Biochemist: The target is 7,8-dihydroneopterin aldolase from Chitinophagaceae: MRSHFRISLEGLLFHAPHGVYEGEALTGNGFEVDVFLDMDAGVPVSGLEDTVNYVQAYELIRSIMDGRQALLETLCQQIATALEGSFSGLQRLEIRIRKRTPAIPSFSGSVGVALVKSYDA

The starting minibinder is: SNLNPEDESDPRTFLAKAMVKGLRAAHPGGMSEAQIERSLARIRRALRRQGMSPEDTERVIEYMRRMLRAQ

A model of the two together, with the target as the first chain:
């Protein structure tokens, strides 16, 4: 049985022009992002260099969310690729993206995608 | 064969820019040459594991190197 630390960036809010409809690119939408990184806890953490730099993680997420994509799934995959390239020792990654103003008539909730990746399970 | 930095629709360019912004934010005083090359080596391995071709991987790495050195 292995221990892990879960590093989380939760409730990240973005206003961005994602979507398949051209009007969405002009008006933008509210998006909420959660990211969970499970890191191996078997190695002692003795300094800042031994943990996830959340400033680095946030800024790459923000950069990806500032771009334009038709699908939330694509945003999740891009964030995952960037995080995998940025941090070693990742055991599990979960990314959730929710669109708060979906282009669905009479819809009062939100729609979203979650990407879950496990490494060396 | 070189990345087009003005093509935001190219997934390779978009990804490279995002990772550069993250690295810069983590090193507000700049990165030494050694820090740049260690980061790029890790990124190269990760991109290759994700299935990016050797040619495309080196294009991304070279673009990132140029961007990181420009700071």

All structures and outcomes here are computed predictions, with no binding measured.

The first round swaps binder G22, which grazes target Q56, E59 and L60 from helix 1. What does G22L do?

Structural biologist: It ranks far worse, and no reliable binding pose emerges. The helix probably lies too close to the target here to fit a leucine.

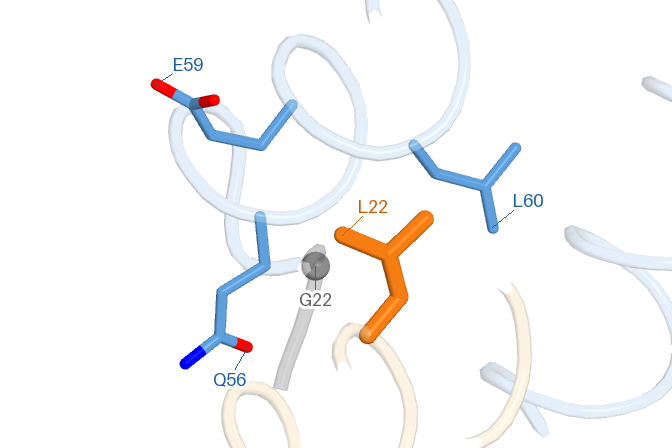
G22L, with the old residue in gray, the new one in orange, and target Q56, E59 and L60 in blue. In every panel, a dashed line is a polar contact in that particular model; the discussion ignores those that don't recur across predictions.

Biochemist: Binder L15, also in helix 1, rests against target T81 and A82. How about L15H?

Structural biologist: That is expected to reduce affinity. Histidine keeps T81 and hydrogen-bonds to the target's Q78 backbone, but leaves A82. Elsewhere, binder Q35 gains a hydrogen bond to target E49, while binder Q50 loses one to target E84. A polar ring may suit this spot less than leucine does.

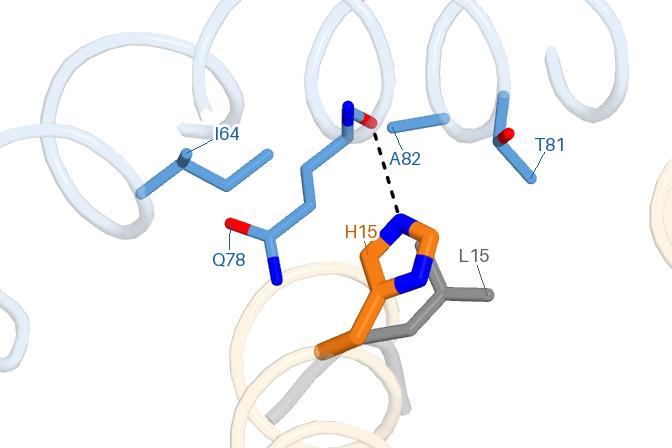
L15H beside target I64, Q78, T81 and A82.

Biochemist: Binder P11, early in helix 1, has no lasting target contact. What happens with P11E?

Structural biologist: It ranks better and becomes the parent sequence. Glutamate lies against target Q78 and hydrogen-bonds to it, which proline's side chain cannot do. That plausibly outweighs binder L15 losing touch with target A82.

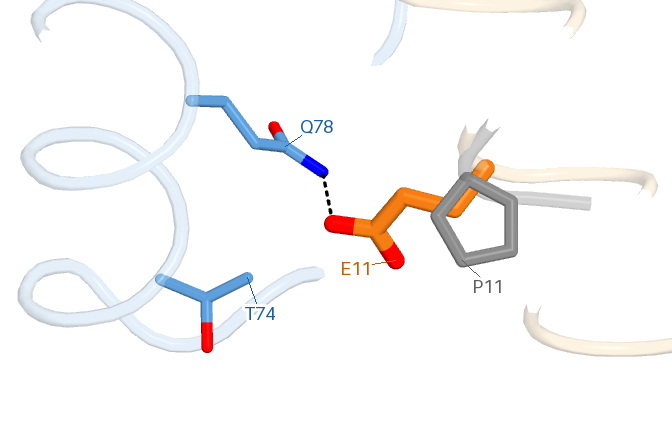
P11E with target T74 and Q78.

Biochemist: In helix 2, binder Q50 now only brushes target T81 and E84. And Q50D?

Structural biologist: It ranks far worse, although aspartate hydrogen-bonds to T81 and forms a salt bridge with target K117. Those contacts don't explain the drop, but a negative charge near target E84 might.

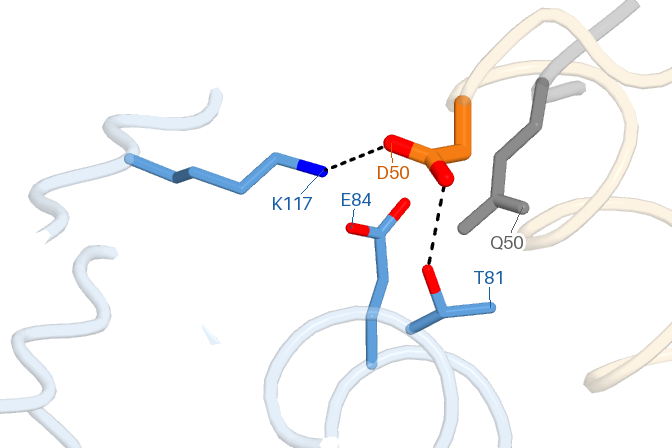
Q50D among target T81, E84 and K117.

Biochemist: Back at binder G22, lightly touching target Q56, E59 and L60, what about G22P?

Structural biologist: Affinity is expected to fall sharply, and the binder cannot be placed with confidence. Proline adds bulk and removes a backbone hydrogen-bond donor, so it may both crowd the target and distort the helix.

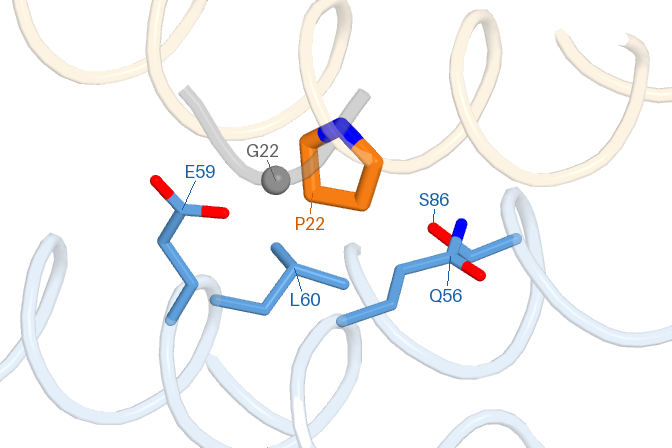
G22P near target Q56, E59, L60 and S86.

Biochemist: Binder F14 in helix 1 lies against target I64, G67 and Q78. How does F14N fare?

Structural biologist: It ranks worse. Asparagine finds no stable partner and the binder shifts. Binder G22 and Q50 gain hydrogen bonds to target S63 and T81, and binder A46 meets target E84, but apparently these don't replace the ring's nonpolar surface.

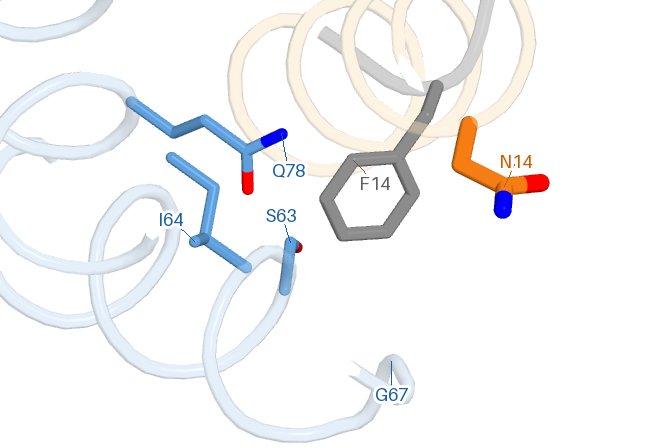
F14N with target S63, I64, G67 and Q78.

Biochemist: And if F14M replaces that same ring?

Structural biologist: This swap is expected to reduce affinity. Methionine only skims target G67. It is hydrophobic, but perhaps too flexible to settle on this surface.

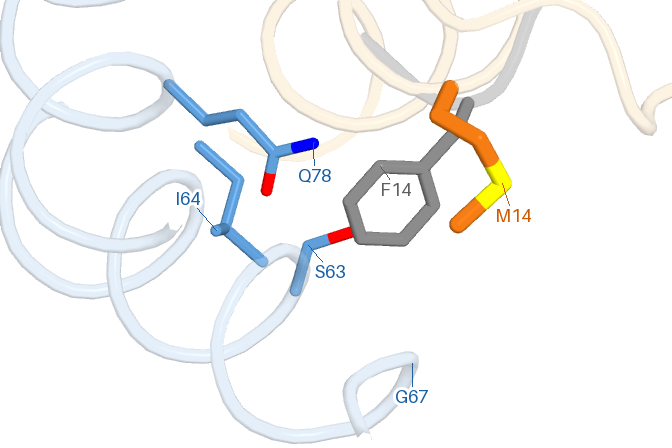
F14M alongside target S63, I64, G67 and Q78.

Biochemist: Binder A26, late in helix 1, sits against target Q56. What comes of A26R?

Structural biologist: It ranks far worse, with no trustworthy pose. A long, charged arginine probably cannot fit where a methyl group sits.

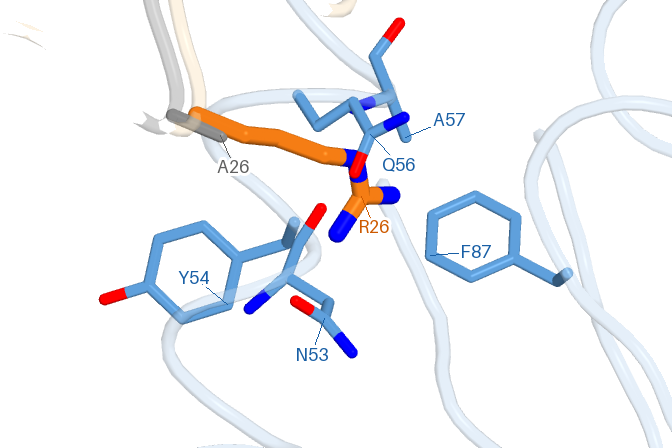
The A26R variant laid onto the earlier design's pose, with target N53, Y54, Q56, A57 and F87.

Biochemist: Binder E11 touches and hydrogen-bonds to target Q78. What does E11I do?

Structural biologist: It is expected to reduce affinity greatly. Isoleucine still touches Q78 but cannot hydrogen-bond to it, suggesting that the polar interaction matters more than contact alone.

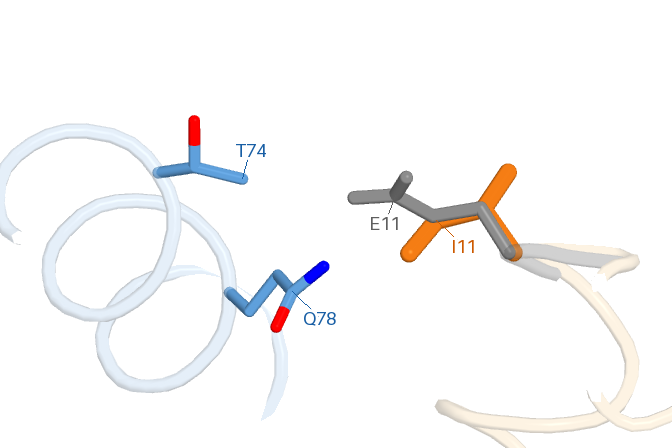
E11I beside target T74 and Q78.

Biochemist: What about F14R, at the binder ring that meets target I64, G67 and Q78?

Structural biologist: It ranks worse. Arginine merely grazes target R68 and Q69, and the pose moves. Binder G22, A46 and L47 pick up target S63, E84 and T81 respectively, while binder L15 loses T81. Lost nonpolar packing and a positive charge near R68 may both contribute.

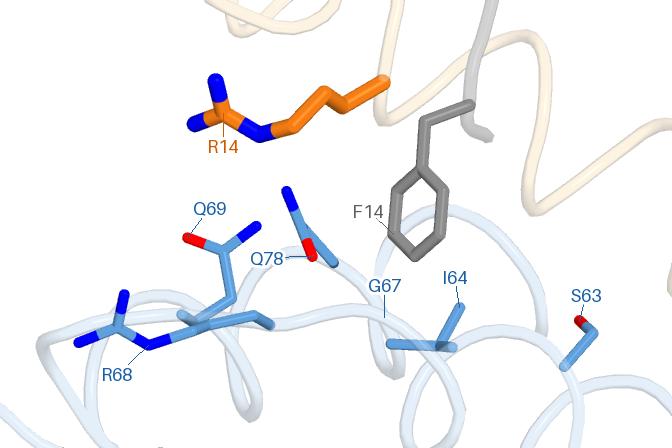
F14R with target S63, I64, G67, R68, Q69 and Q78.

Biochemist: Binder K21 in helix 1 makes glancing contact with target E59 and S63. How does K21N compare?

Structural biologist: It ranks far worse, and the pose becomes uncertain. Such faint contacts hardly explain that. Lysine may offer attraction to E59, and it generally favors a helix more than asparagine does.

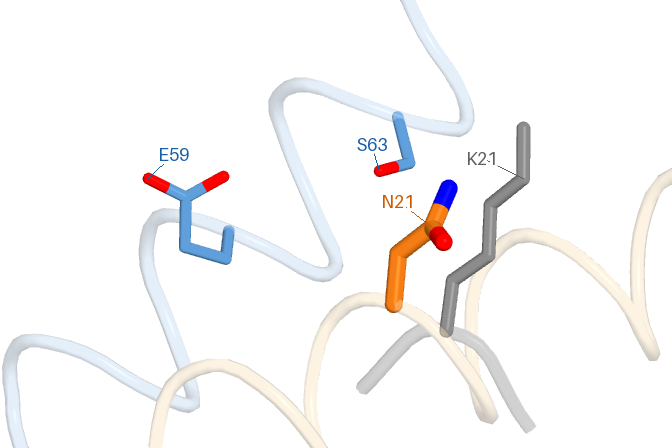
K21N near target E59 and S63.

Biochemist: Suppose F14E puts an acid where the binder's ring meets target I64, G67 and Q78?

Structural biologist: A large reduction in affinity is expected. Glutamate only brushes target R68, and the binder shifts, its Q50 gaining a hydrogen bond to target T81. A carboxylate seems a poor substitute for nonpolar bulk, even near an arginine.

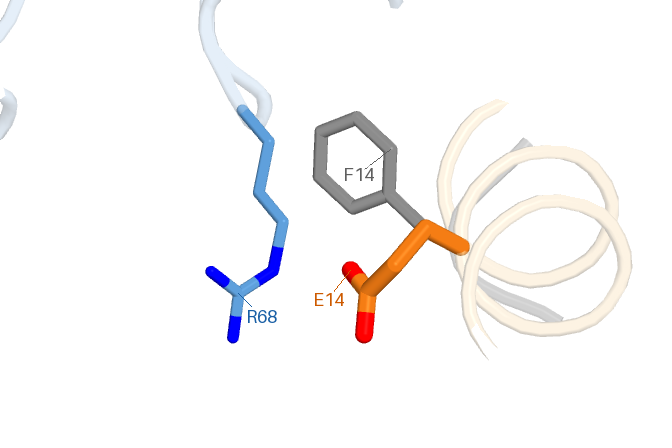
F14E and target R68, with the old binder laid onto the new pose.

Biochemist: Binder Q50 still just skims target T81 and E84. What about Q50N?

Structural biologist: It is expected to enhance affinity, and joins P11E in the parent sequence. Asparagine rests on T81 and hydrogen-bonds to target E84 and K117, while binder A46 gains contact with E84. Unlike aspartate, this short amide both donates and accepts hydrogen bonds, which likely suits neighbors of opposite charge.

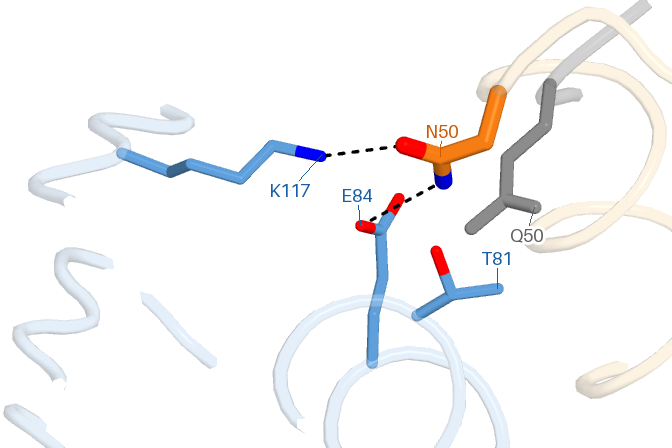
Q50N among target T81, E84 and K117.

Biochemist: In this parent sequence, binder F14 still contacts target I64, G67 and Q78. And F14I?

Structural biologist: It ranks about the same, so phenylalanine stays. Isoleucine leans on target R68 instead, and binder A18 gains target L60. A fairly rigid hydrophobic side chain may be enough, without an aromatic ring.

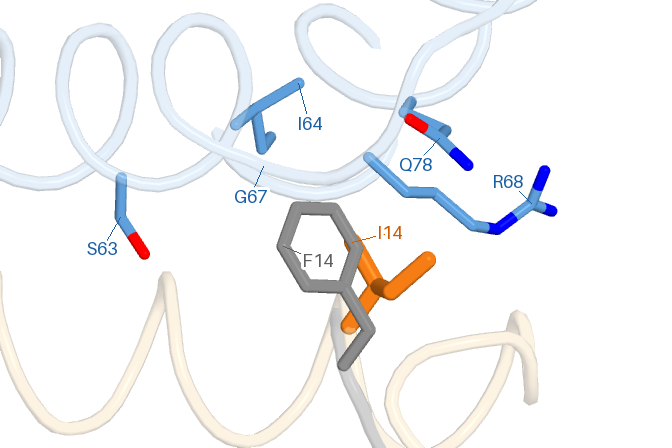
F14I with target S63, I64, G67, R68 and Q78.

Biochemist: Binder M19 in helix 1 touches target A82. How does M19I do?

Structural biologist: It ranks better and is carried forward. Isoleucine keeps A82 and adds target L60, so its branched shape probably fits this nonpolar patch more snugly. Nearby, binder F14 trades target I64 for R68, binder L15 takes up I64, and the backbone of binder A18 hydrogen-bonds to target S63. Binder R42 and N50 lose contact with target F87 and T81 respectively.

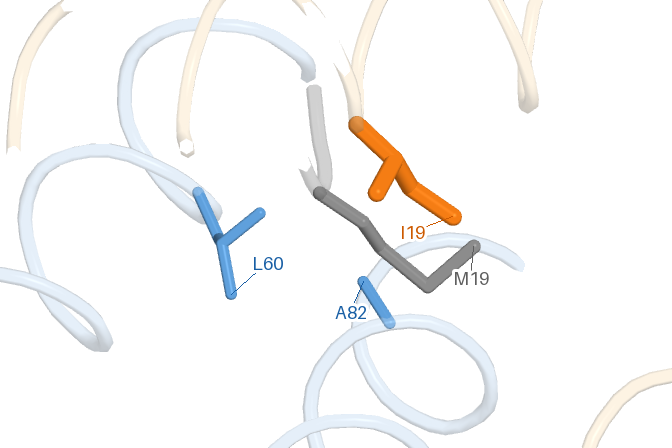
M19I beside target L60 and A82.

Biochemist: Binder R49 in helix 2 forms a salt bridge with target E84. What does R49K change?

Structural biologist: Predicted affinity is essentially unchanged, and the parent sequence keeps arginine. Lysine makes no persistent target contact, which suggests that this bridge contributes little.

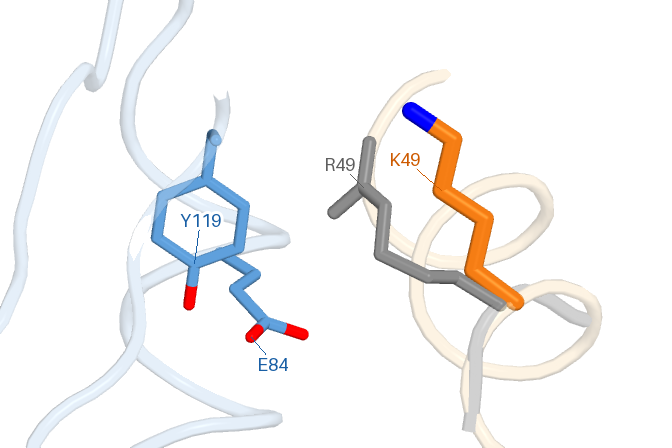
R49K with target E84 and Y119.

Biochemist: Binder L15 now nestles against target I64, Q78 and T81. How about L15Y?

Structural biologist: It ranks far worse. Tyrosine touches target Q77, Q78 and T81, hydrogen-bonding to T81 and the Q77 backbone, but leaves I64. Binder A18, I19 and L23 also lose target S63, L60 and Q56 respectively. The larger ring may pry helix 1 away.

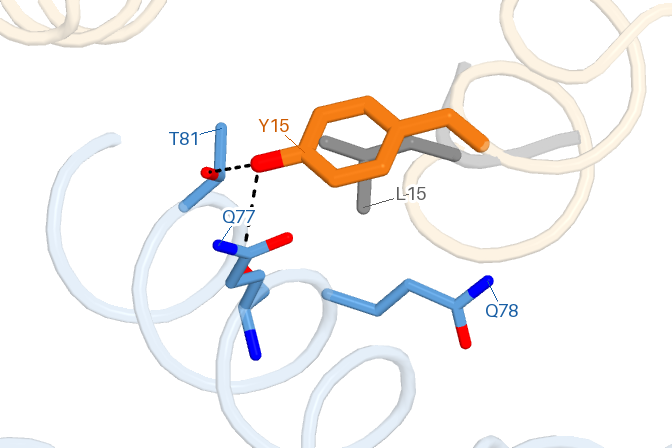
L15Y with target Q77, Q78 and T81, the old binder laid onto the new pose.

Biochemist: Binder A46 in helix 2 sits against target E84. What happens with A46R?

Structural biologist: It is expected to reduce affinity substantially. Arginine touches target E84 and G85 without forming a salt bridge. Binder R42 loses its hydrogen bond to the G85 backbone, and binder N50 loses those to target E84 and K117. The added bulk probably displaces these neighbors.

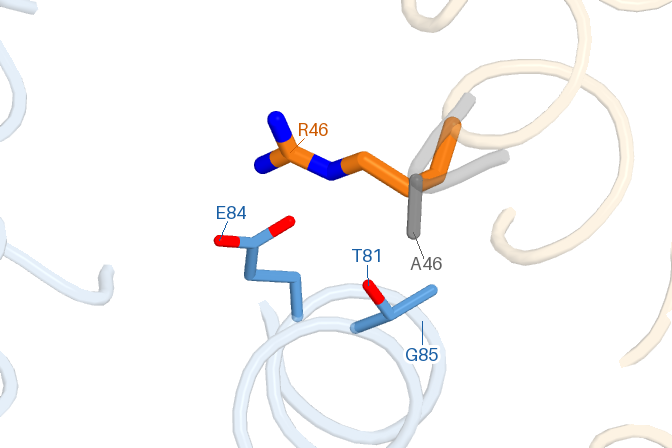
A46R near target T81, E84 and G85.

Biochemist: Which design is best overall?

Structural biologist: The one combining P11E, M19I and Q50N, which ranks far better than the start and has a confidently predicted interface: SNLNPEDESDERTFLAKAIVKGLRAAHPGGMSEAQIERSLARIRRALRRNGMSPEDTERVIEYMRRMLRAQ

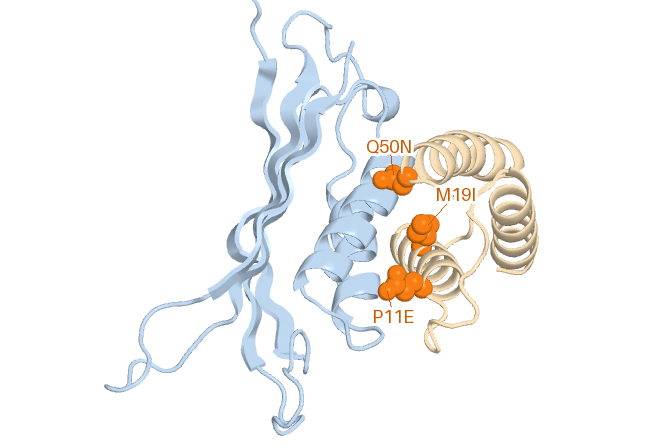
The whole final complex, with the target in pale blue, the binder in pale orange, and side chains that differ from the start as orange spheres.

Biochemist: So what does this target want from a binder?

Structural biologist: Along binder helix 1, the predictions favor well-fitted nonpolar side chains: phenylalanine or isoleucine at 14 near target R68, leucine at 15 against target I64, Q78 and T81, and isoleucine at 19 against target L60 and A82. They favor keeping binder G22 and A26 small and retaining K21. Glutamate is preferred at binder position 11, although its bond to target Q78 is not among the final design's steady contacts.

On binder helix 2, they favor a small A46 and a short, neutral amide at 50 linking target E84 and K117. Binder R42 holds the target's G85 backbone, while position 49 accepts arginine or lysine.

They disfavor polar, charged or flexible replacements at binder position 14, polar rings at 15, added bulk at 22, 26 or 46, and aspartate at 50. A new hydrogen bond or salt bridge does not by itself raise predicted affinity, especially when the surrounding contacts suffer.